The site on this periplasmic heavy metal sensor posed a mixed chemical problem: its helices and an adjoining loop displayed phenylalanines among arginines, lysines and a few acidic residues. A binder had to cover the greasy rings while leaving the nearby charges paired or exposed to water.

Target sequence: MGLLISLQVWAEDPKGAKPKFDPLKFQAALERFITLEAELTTDEAARFFPVYREMMKRQRAYFEQVRRYRHTDTSDDKACREAIIKSDLIDIQLKKIQQSYHQKFLKILPAGKVLRILKAEERFHRRAFRRAFDKK

Starting minibinder, 71 residues: QRRAALFAALEQAFSMFLQRYIYFSGGEASAEELAEEFLDIVGIDEDELSDESRDFFRHLFSEFFRELDKQ

Computed backbone of the complex, before any changes:
């Protein structure tokens, strides 16, 4: 599965090396975009982003659990029943985490600023697709 | 139209993938690894895709990385 990728690297110069996804660069780009689009001051960003990262970290454990059920054998009724029930419970927990952290955001920033942050986040992800699609 | 509907569906699936799954990867990933994960999550069997379609998704993620590096 990974052997074909390593063979391609042999042919590349430094500019031709396959780019790799860097989660830290992605997070930094997201935070920079939110800061600009929602017009956060330095103080607002310093208060907001640690709480934002905490939310993402707490959601991470639940998203990892969801992967467990993605490939459930549909011929196994017991496993399917568990996957349905557990996946629904995980989705509920993810929404409860989101709700709890949105309430925390409202305690540290005006509601208009929080809503602009949420809209900027959505635009970032859509913009990422559009820019990649336009360059393909 | 069909092209506009396909674009919107891809945009929504790609955005959902970025919002929910990519943040929780354990580290760096190649464009091929992300394309495979994306196709798996949306339920597309890679074995049923043409070589051109597989290349499209690989290229899409490669361009995503390249655009990310400009920021």
């Amino acid at each position: 599965m990974g052997l074909l990728i390593s063979l391609q690297v042999w042919a590349e110069d430094p500019k031709g090396a396959k780019p790799k996804f860097d989660p830290l660069k992605f997070q930094a780009a997201l935070e920079r975009f939110i800061t600009l689009e929602a017009e956060l001051t330095t103080d607002e960003a310093a208060r907001f982003f640690p709480v934002y990262r905490e939310m993402m970290k707490r959601q991470r454990a639940y998203f990892e659990q969801v992967r467990r059920y993605r490939h459930t054998d549909t011929s196994d009724d017991k496993a399917c029943r568990e996957a349905i029930i557990k996946s629904d419970l995980i989705d509920i927990q993810l929404k409860k985490i989101q709700q709890s952290y949105h309430q925390k955001f409202l305690k540290i920033l005006p509601a208009g600023k929080v809503l602009r942050i949420l809209k900027a986040e959505e635009r970032f992800h859509r913009r990422a697709f559009r820019r990649a699609f336009d360059k393909k | 139209q069909r092209r506009a509907a396909l674009f919107a569906a891809l945009e929504q699936a790609f955005s959902m993938f970025l919002q929910r799954y990519i943040y929780f990867s354990g580290g760096e990933a190649s464009a091929e690894e992300l394309a495979e994960e994306f196709l798996d999550i949306v339920g597309i069997d890679e074995d049923e895709l043409s070589d051109e379609s597989r290349d499209f998704f690989r290229h899409l993620f490669s361009e995503f990385f390249r655009e990310l590096d400009k920021q």

All structures and outcomes were computed, with each change judged by a structure prediction model's interface score rather than by experiment. Each trial modified the template, meaning the best design up to that point.

## Trial 1: Phe14Trp

Binder Phe14, in helix 1, rested against target Phe129. With tryptophan there, the modelled interface deteriorated sharply. No reliable binding arrangement emerged, suggesting that the larger indole did not fit.

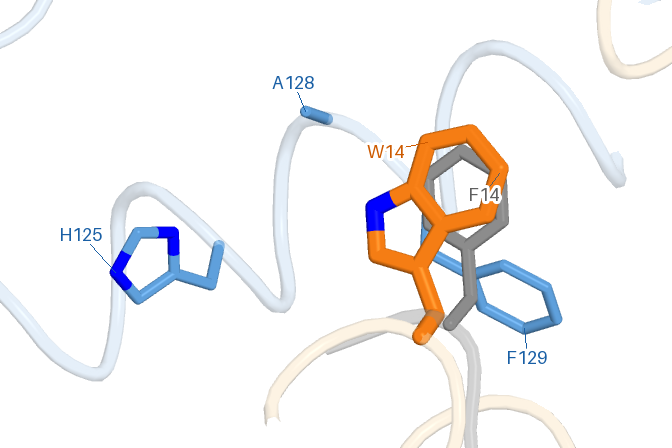
Phe14Trp is shown with target His125, Ala128 and Phe129, with the old side chain gray, the new one orange and target residues blue. The close-ups each come from a single predicted structure, whose polar contacts are dashed; some don't hold up in repeat predictions, and the text doesn't count them.

## Trial 2: Phe14Leu

The same ring beside target Phe129 was exchanged for leucine. The predicted effect was strongly negative, and the binder could not be placed with confidence. Since both larger and smaller hydrophobic replacements fared badly, the position probably depended on phenylalanine's shape.

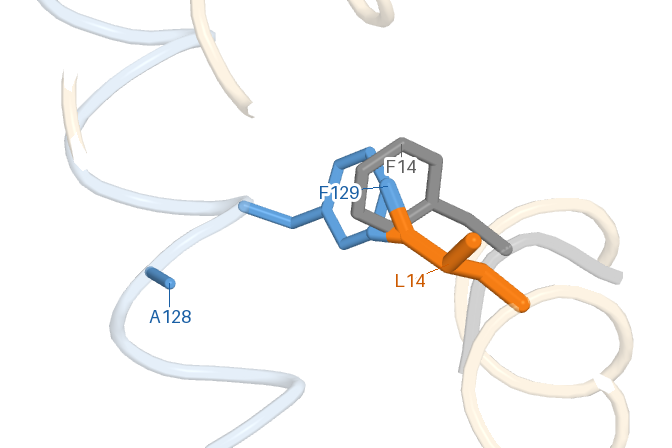
Phe14Leu is shown with target Ala128 and Phe129.

## Trial 3: Glu67Asp

In helix 3, binder Glu67 touched target Lys135 and formed a salt bridge with target Arg131. Shortening it improved the modelled interface, and this variant became the template.

Asp67 kept the bridge, perhaps holding the charge pair with less flexibility to lose. Binder Tyr23, however, lost contact with target Leu30 and His125, so the contacts did not clearly explain the gain.

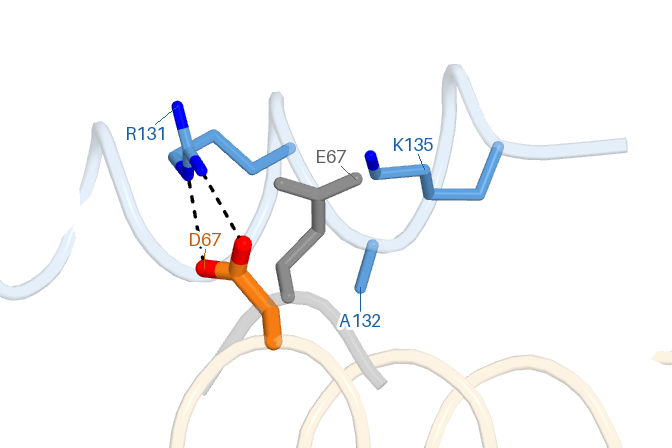
Glu67Asp is shown with target Arg131, Ala132 and Lys135.

## Trial 4: Phe65Ala

Binder Phe65, in helix 3, lay across target loop residues Pro19, Lys20 and Phe21. Alanine was predicted to be beneficial and was carried forward. It touched only target Pro19, so the ring may have crowded the loop more than it stabilized it.

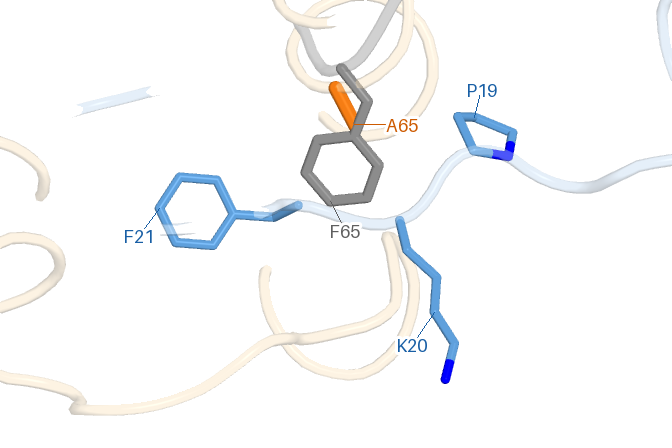
Phe65Ala is shown with target Pro19, Lys20 and Phe21.

## Trial 5: Phe14Tyr/Phe24Ile

In the template, Phe14 touched target Ala128 and Phe129, while loop residue Phe24 met target Arg60 and Phe63. The double change was far inferior by the score and gave no trustworthy complex. A poorly accommodated hydroxyl would fit the earlier sensitivity of binder position 14, but the isoleucine could also have contributed.

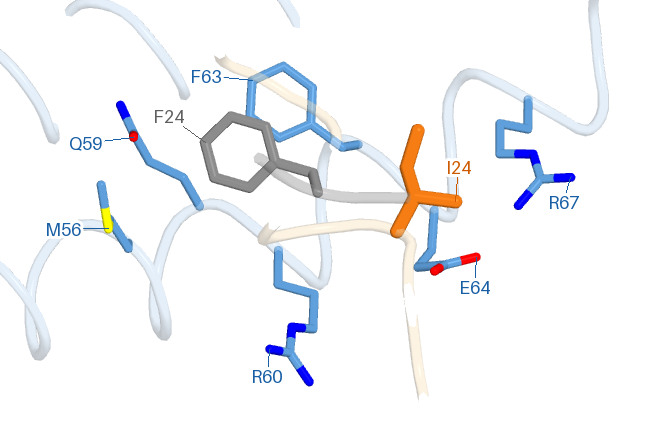
Phe24Ile is shown with target Met56, Gln59, Arg60, Phe63, Glu64 and Arg67.

## Trial 6: Glu11Ala/Tyr23Gln

Binder Glu11, in helix 1, lay against target Arg126 and Phe129 and paired with Arg130. In this template, the binder's loop residue Tyr23 touched target Phe26, Leu30 and Met56 and hydrogen-bonded to His125. The pair of changes was predicted to be neutral and was not adopted.

Ala11 retained target Phe129, while Gln23 kept target Phe26, Met56 and the hydrogen bond. The amide apparently could stand in for the hydroxyl, and the salt bridge seemed dispensable in this combination.

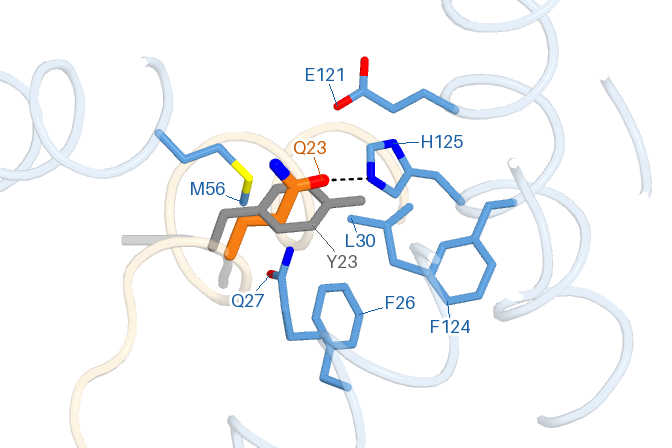
Tyr23Gln is shown with target residues including Phe26, Leu30, Met56 and His125.

## Trial 7: Glu11Arg/Glu28Ile

Two binder acids were replaced: Glu11, paired with target Arg130, and loop residue Glu28, near the like charge of target Asp22. The modelled interface deteriorated severely.

Arg11 still touched target Arg126 and Phe129 but lacked the salt bridge, and Ile28 met target Lys20 and Asp22. Repulsion among arginines was a plausible cause, although placing isoleucine among charged residues may also have been costly.

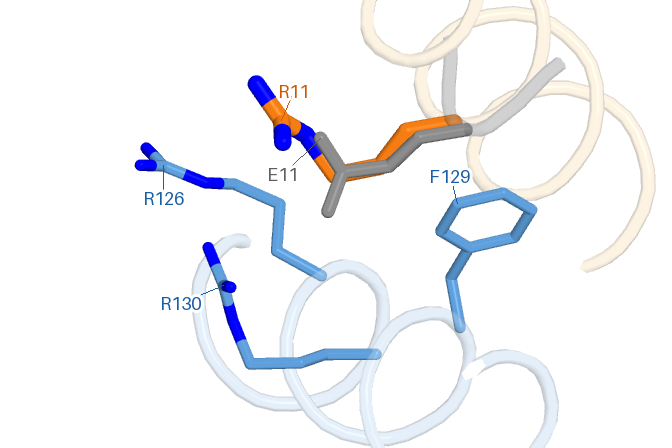
Glu11Arg is shown with target Arg126, Phe129 and Arg130.

## Trial 8: Leu68Lys

Binder Leu68, in helix 3, nestled against target Phe21, Lys25 and Phe26. Lysine was predicted to be highly deleterious, leaving the binder's placement uncertain. A positive charge probably suited neither the rings nor the neighbouring target lysine.

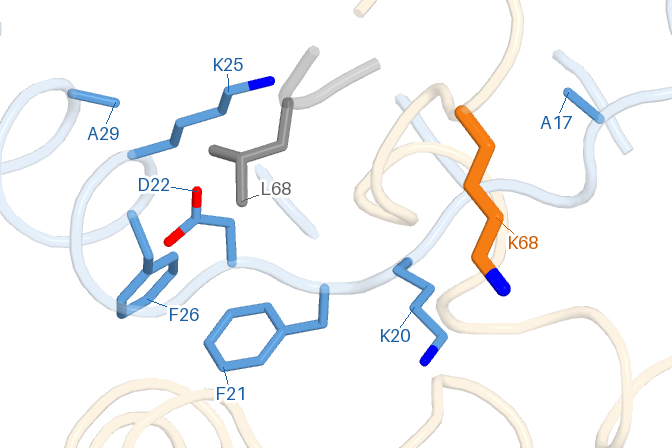
Leu68Lys, laid onto the earlier design's pose, is shown with target residues including Phe21, Lys25 and Phe26.

## Trial 9: Ser15Val/Phe24Trp

Binder Ser15, in helix 1, only grazed target His125 and Arg126, while binder Phe24 contacted target Arg60 and Phe63. The variant was superior by the score and became the template.

Val15 settled against both of the serine's neighbours, and Trp24 lay against target Arg60. Elsewhere, binder Leu10 reached target Phe133, binder Tyr21 reached target Phe63, and binder Gln19 hydrogen-bonded to target Glu121, though binder Asp40 lost its bridge to target Arg70. Valine's added nonpolar surface or the indole's attraction to arginine could have helped, but neither was tested alone.

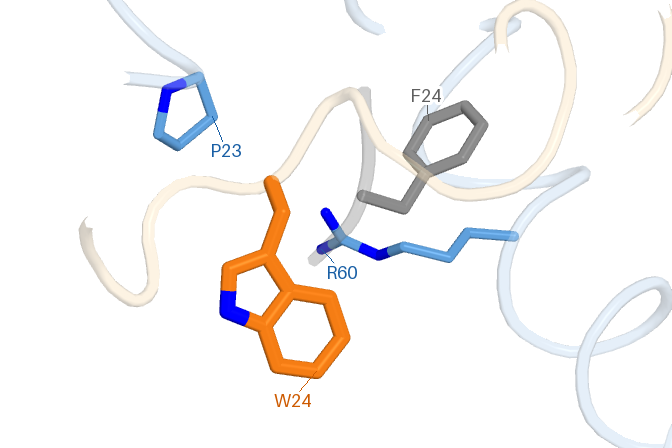
Phe24Trp is shown with target Pro23 and Arg60, with the old binder laid onto the new pose.

## Trial 10: Arg20Gln/Ser30Thr

Binder Arg20, in helix 1, leaned on target Phe63, and binder loop residue Ser30 brushed target Lys20. The predicted effect was negative. Both replacements kept those partners, but the recently gained contacts of binder Gln19 and Tyr21 disappeared. Losing a cation beside an aromatic ring may have mattered, though the threonine's share was unknown.

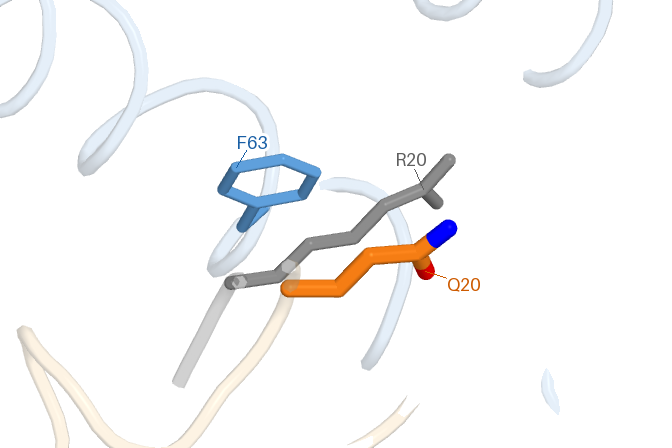
Arg20Gln is shown with target Phe63.

## Trial 11: Tyr21Leu/Leu68Val

Binder Tyr21, in helix 1, touched target Phe63, while binder Leu68 met target Phe21, Lys25 and Phe26. Together the changes made the modelled interface deteriorate.

Leu21 switched to target Phe21, while Val68 lost that ring and a backbone hydrogen bond to target Lys25. Binder Ile22 and Tyr23 also changed partners, suggesting that the smaller side chains led to less favorable packing.

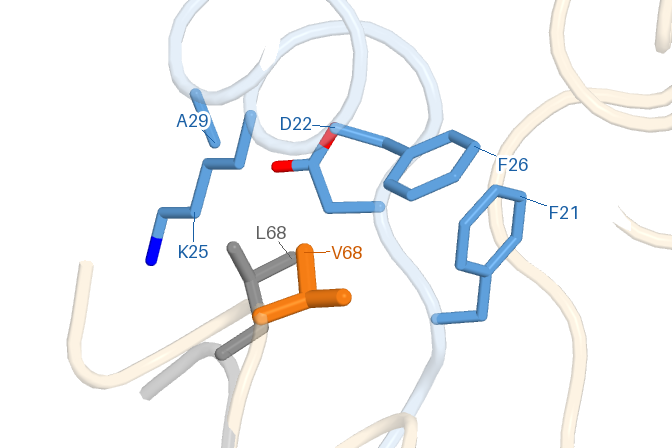
Leu68Val is shown with target Phe21, Asp22, Lys25, Phe26 and Ala29.

## Trial 12: Gly27Ala

Gly27, in the binder's loop, made only glancing contact with target Pro23. Alanine was equivalent by the score, so the template kept glycine. Ala27 skimmed target Phe21 and Pro23, probably burying too little surface to matter.

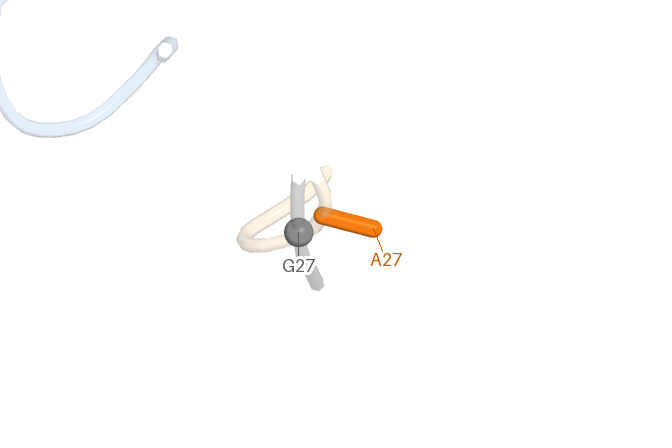
Gly27Ala is shown with no target residue close enough to draw.

## Trial 13: Arg20Gln/Glu63Asn

Binder Arg20 touched target Phe63, and binder Glu63, in helix 3, lay along target Ala132, Lys135 and Lys136. The combination was predicted to be deleterious.

Gln20 kept its partner, while Asn63 hydrogen-bonded to the backbone of target Ala132 but lost Lys136. Both trials containing Arg20Gln lost the same binder Gln19 and Tyr21 contacts, casting suspicion on that change without isolating it. Removing an acid near lysines may also have hurt.

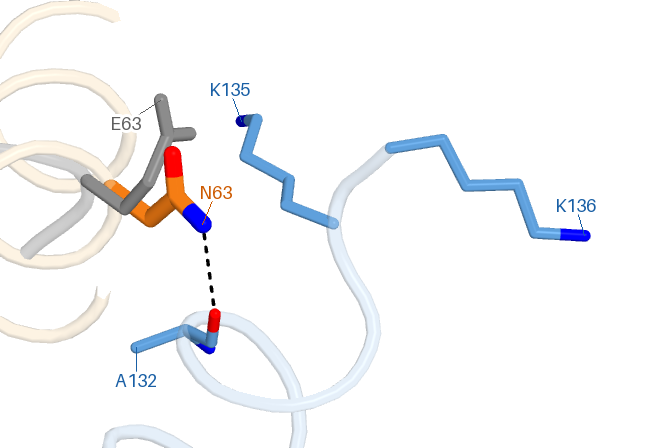
Glu63Asn is shown with target Ala132, Lys135 and Lys136.

## Trial 14: Ile44Lys

Binder Ile44 sat in a loop with no consistent partner on the target. Lysine had a strongly negative predicted effect, and no dependable complex was found. Interface contacts offered no explanation; the isoleucine may have supported the binder's own fold.

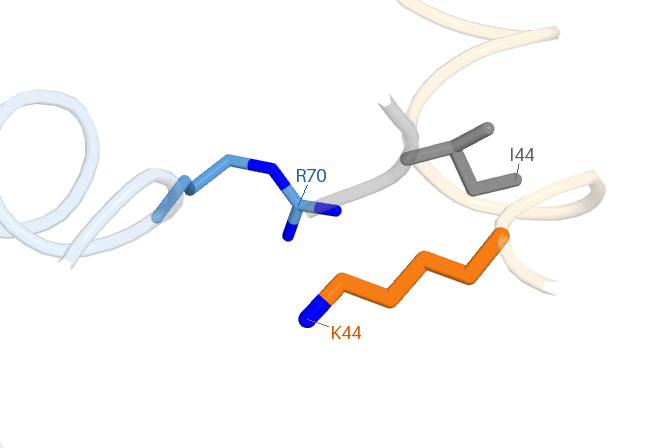
Ile44Lys is shown with target Arg70.

## Trial 15: Phe7Met/Tyr23Phe

Binder Phe7, in helix 1, touched target Phe129 and Phe133. Binder Tyr23 contacted target Phe26, Gln27, Leu30 and Met56 and hydrogen-bonded to His125. The variant was inferior by the score.

Met7 kept both partners, but Phe23, lacking the hydroxyl, moved to target Arg60 and Phe63. Alongside the earlier glutamine result, this suggested that a hydrogen bond held residue 23 in place, although methionine may have shared the cost.

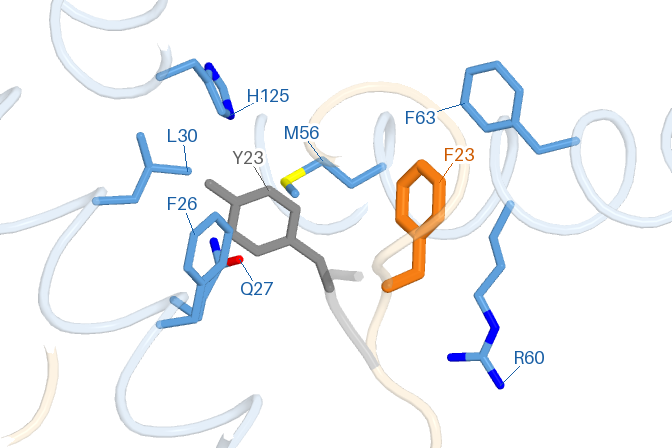
Tyr23Phe is shown with target residues including Phe26, Met56, Arg60, Phe63 and His125.

## Trial 16: Ile22Tyr/Arg66Phe

Binder loop residue Ile22 sat against target Phe21 and Phe26, and binder Arg66, in helix 3, touched target Pro19. The modelled interface deteriorated greatly, with no convincing placement of the binder. Either new ring might have crowded the region around the target's loop.

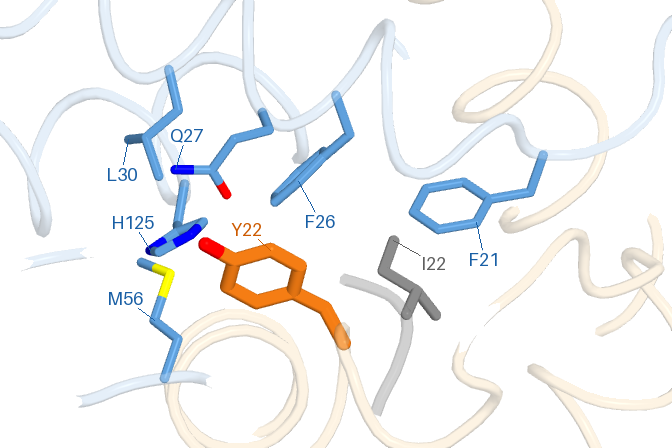
Ile22Tyr is shown with target residues including Phe21, Phe26 and Leu30.

## Trial 17: Leu18Ile

Binder Leu18, in helix 1, rested on target His125. The predicted effect of its isomer was negative. Ile18 kept that contact and added target Phe26, but binder Gln19 lost its hold on target Glu121 and His125. Branching nearer the backbone may have disturbed this stretch of helix.

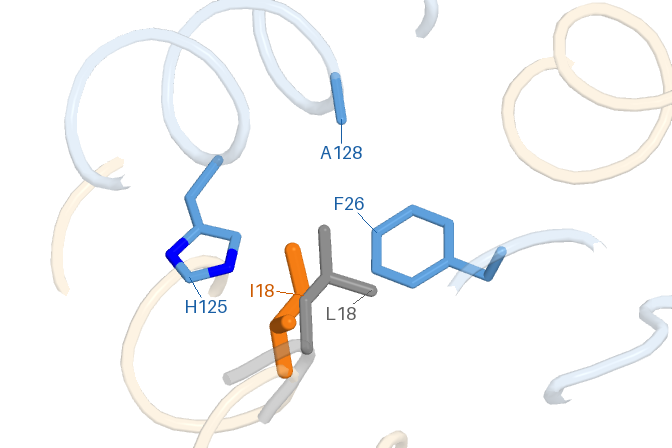
Leu18Ile is shown with target Phe26, His125 and Ala128.

## What the predictions favored

The best design carried Ser15Val/Phe24Trp/Phe65Ala/Glu67Asp and was far superior to the start by the score.

Final sequence: QRRAALFAALEQAFVMFLQRYIYWSGGEASAEELAEEFLDIVGIDEDELSDESRDFFRHLFSEFARDLDKQ

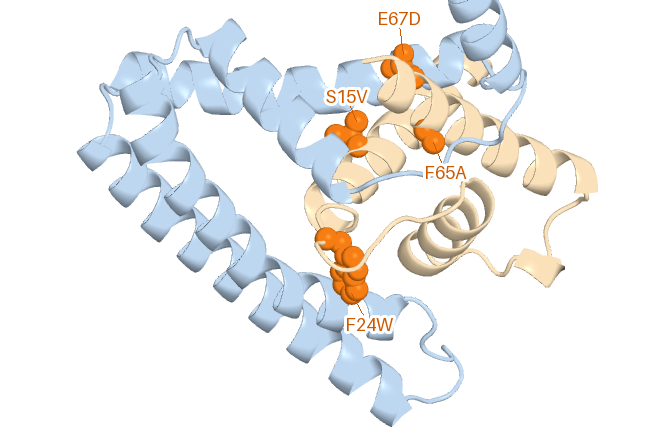
The final complex is shown with the target pale blue, the binder pale orange and side chains that differ from the start as orange spheres.

The predictions favored closely fitted hydrophobic groups over the target's rings. Binder Phe7, Leu10, Phe14 and Leu60 covered the patch around target Phe129 and Phe133, while binder Ile22, Phe64 and Leu68 covered target Phe21 and Phe26. Among the binder residues tried, phenylalanine was preferred at 14, leucine at 18 and 68, and valine at 15 together with tryptophan at 24.

Around these patches, the models favored a small residue at binder position 65 and a short acid at 67, facing target Arg131. Paired changes gave more tentative support to a hydrogen-bonding side chain at binder position 23, facing target His125, and to arginine at binder position 20.

The predictions argued against lysine at binder positions 44 and 68 and, less certainly, against arginine at 11 or aromatic rings at 22 and 66. Extra contact alone was a poor guide to predicted binding: trimming binder Phe65 helped, whereas Leu18Ile gained a partner and still scored lower.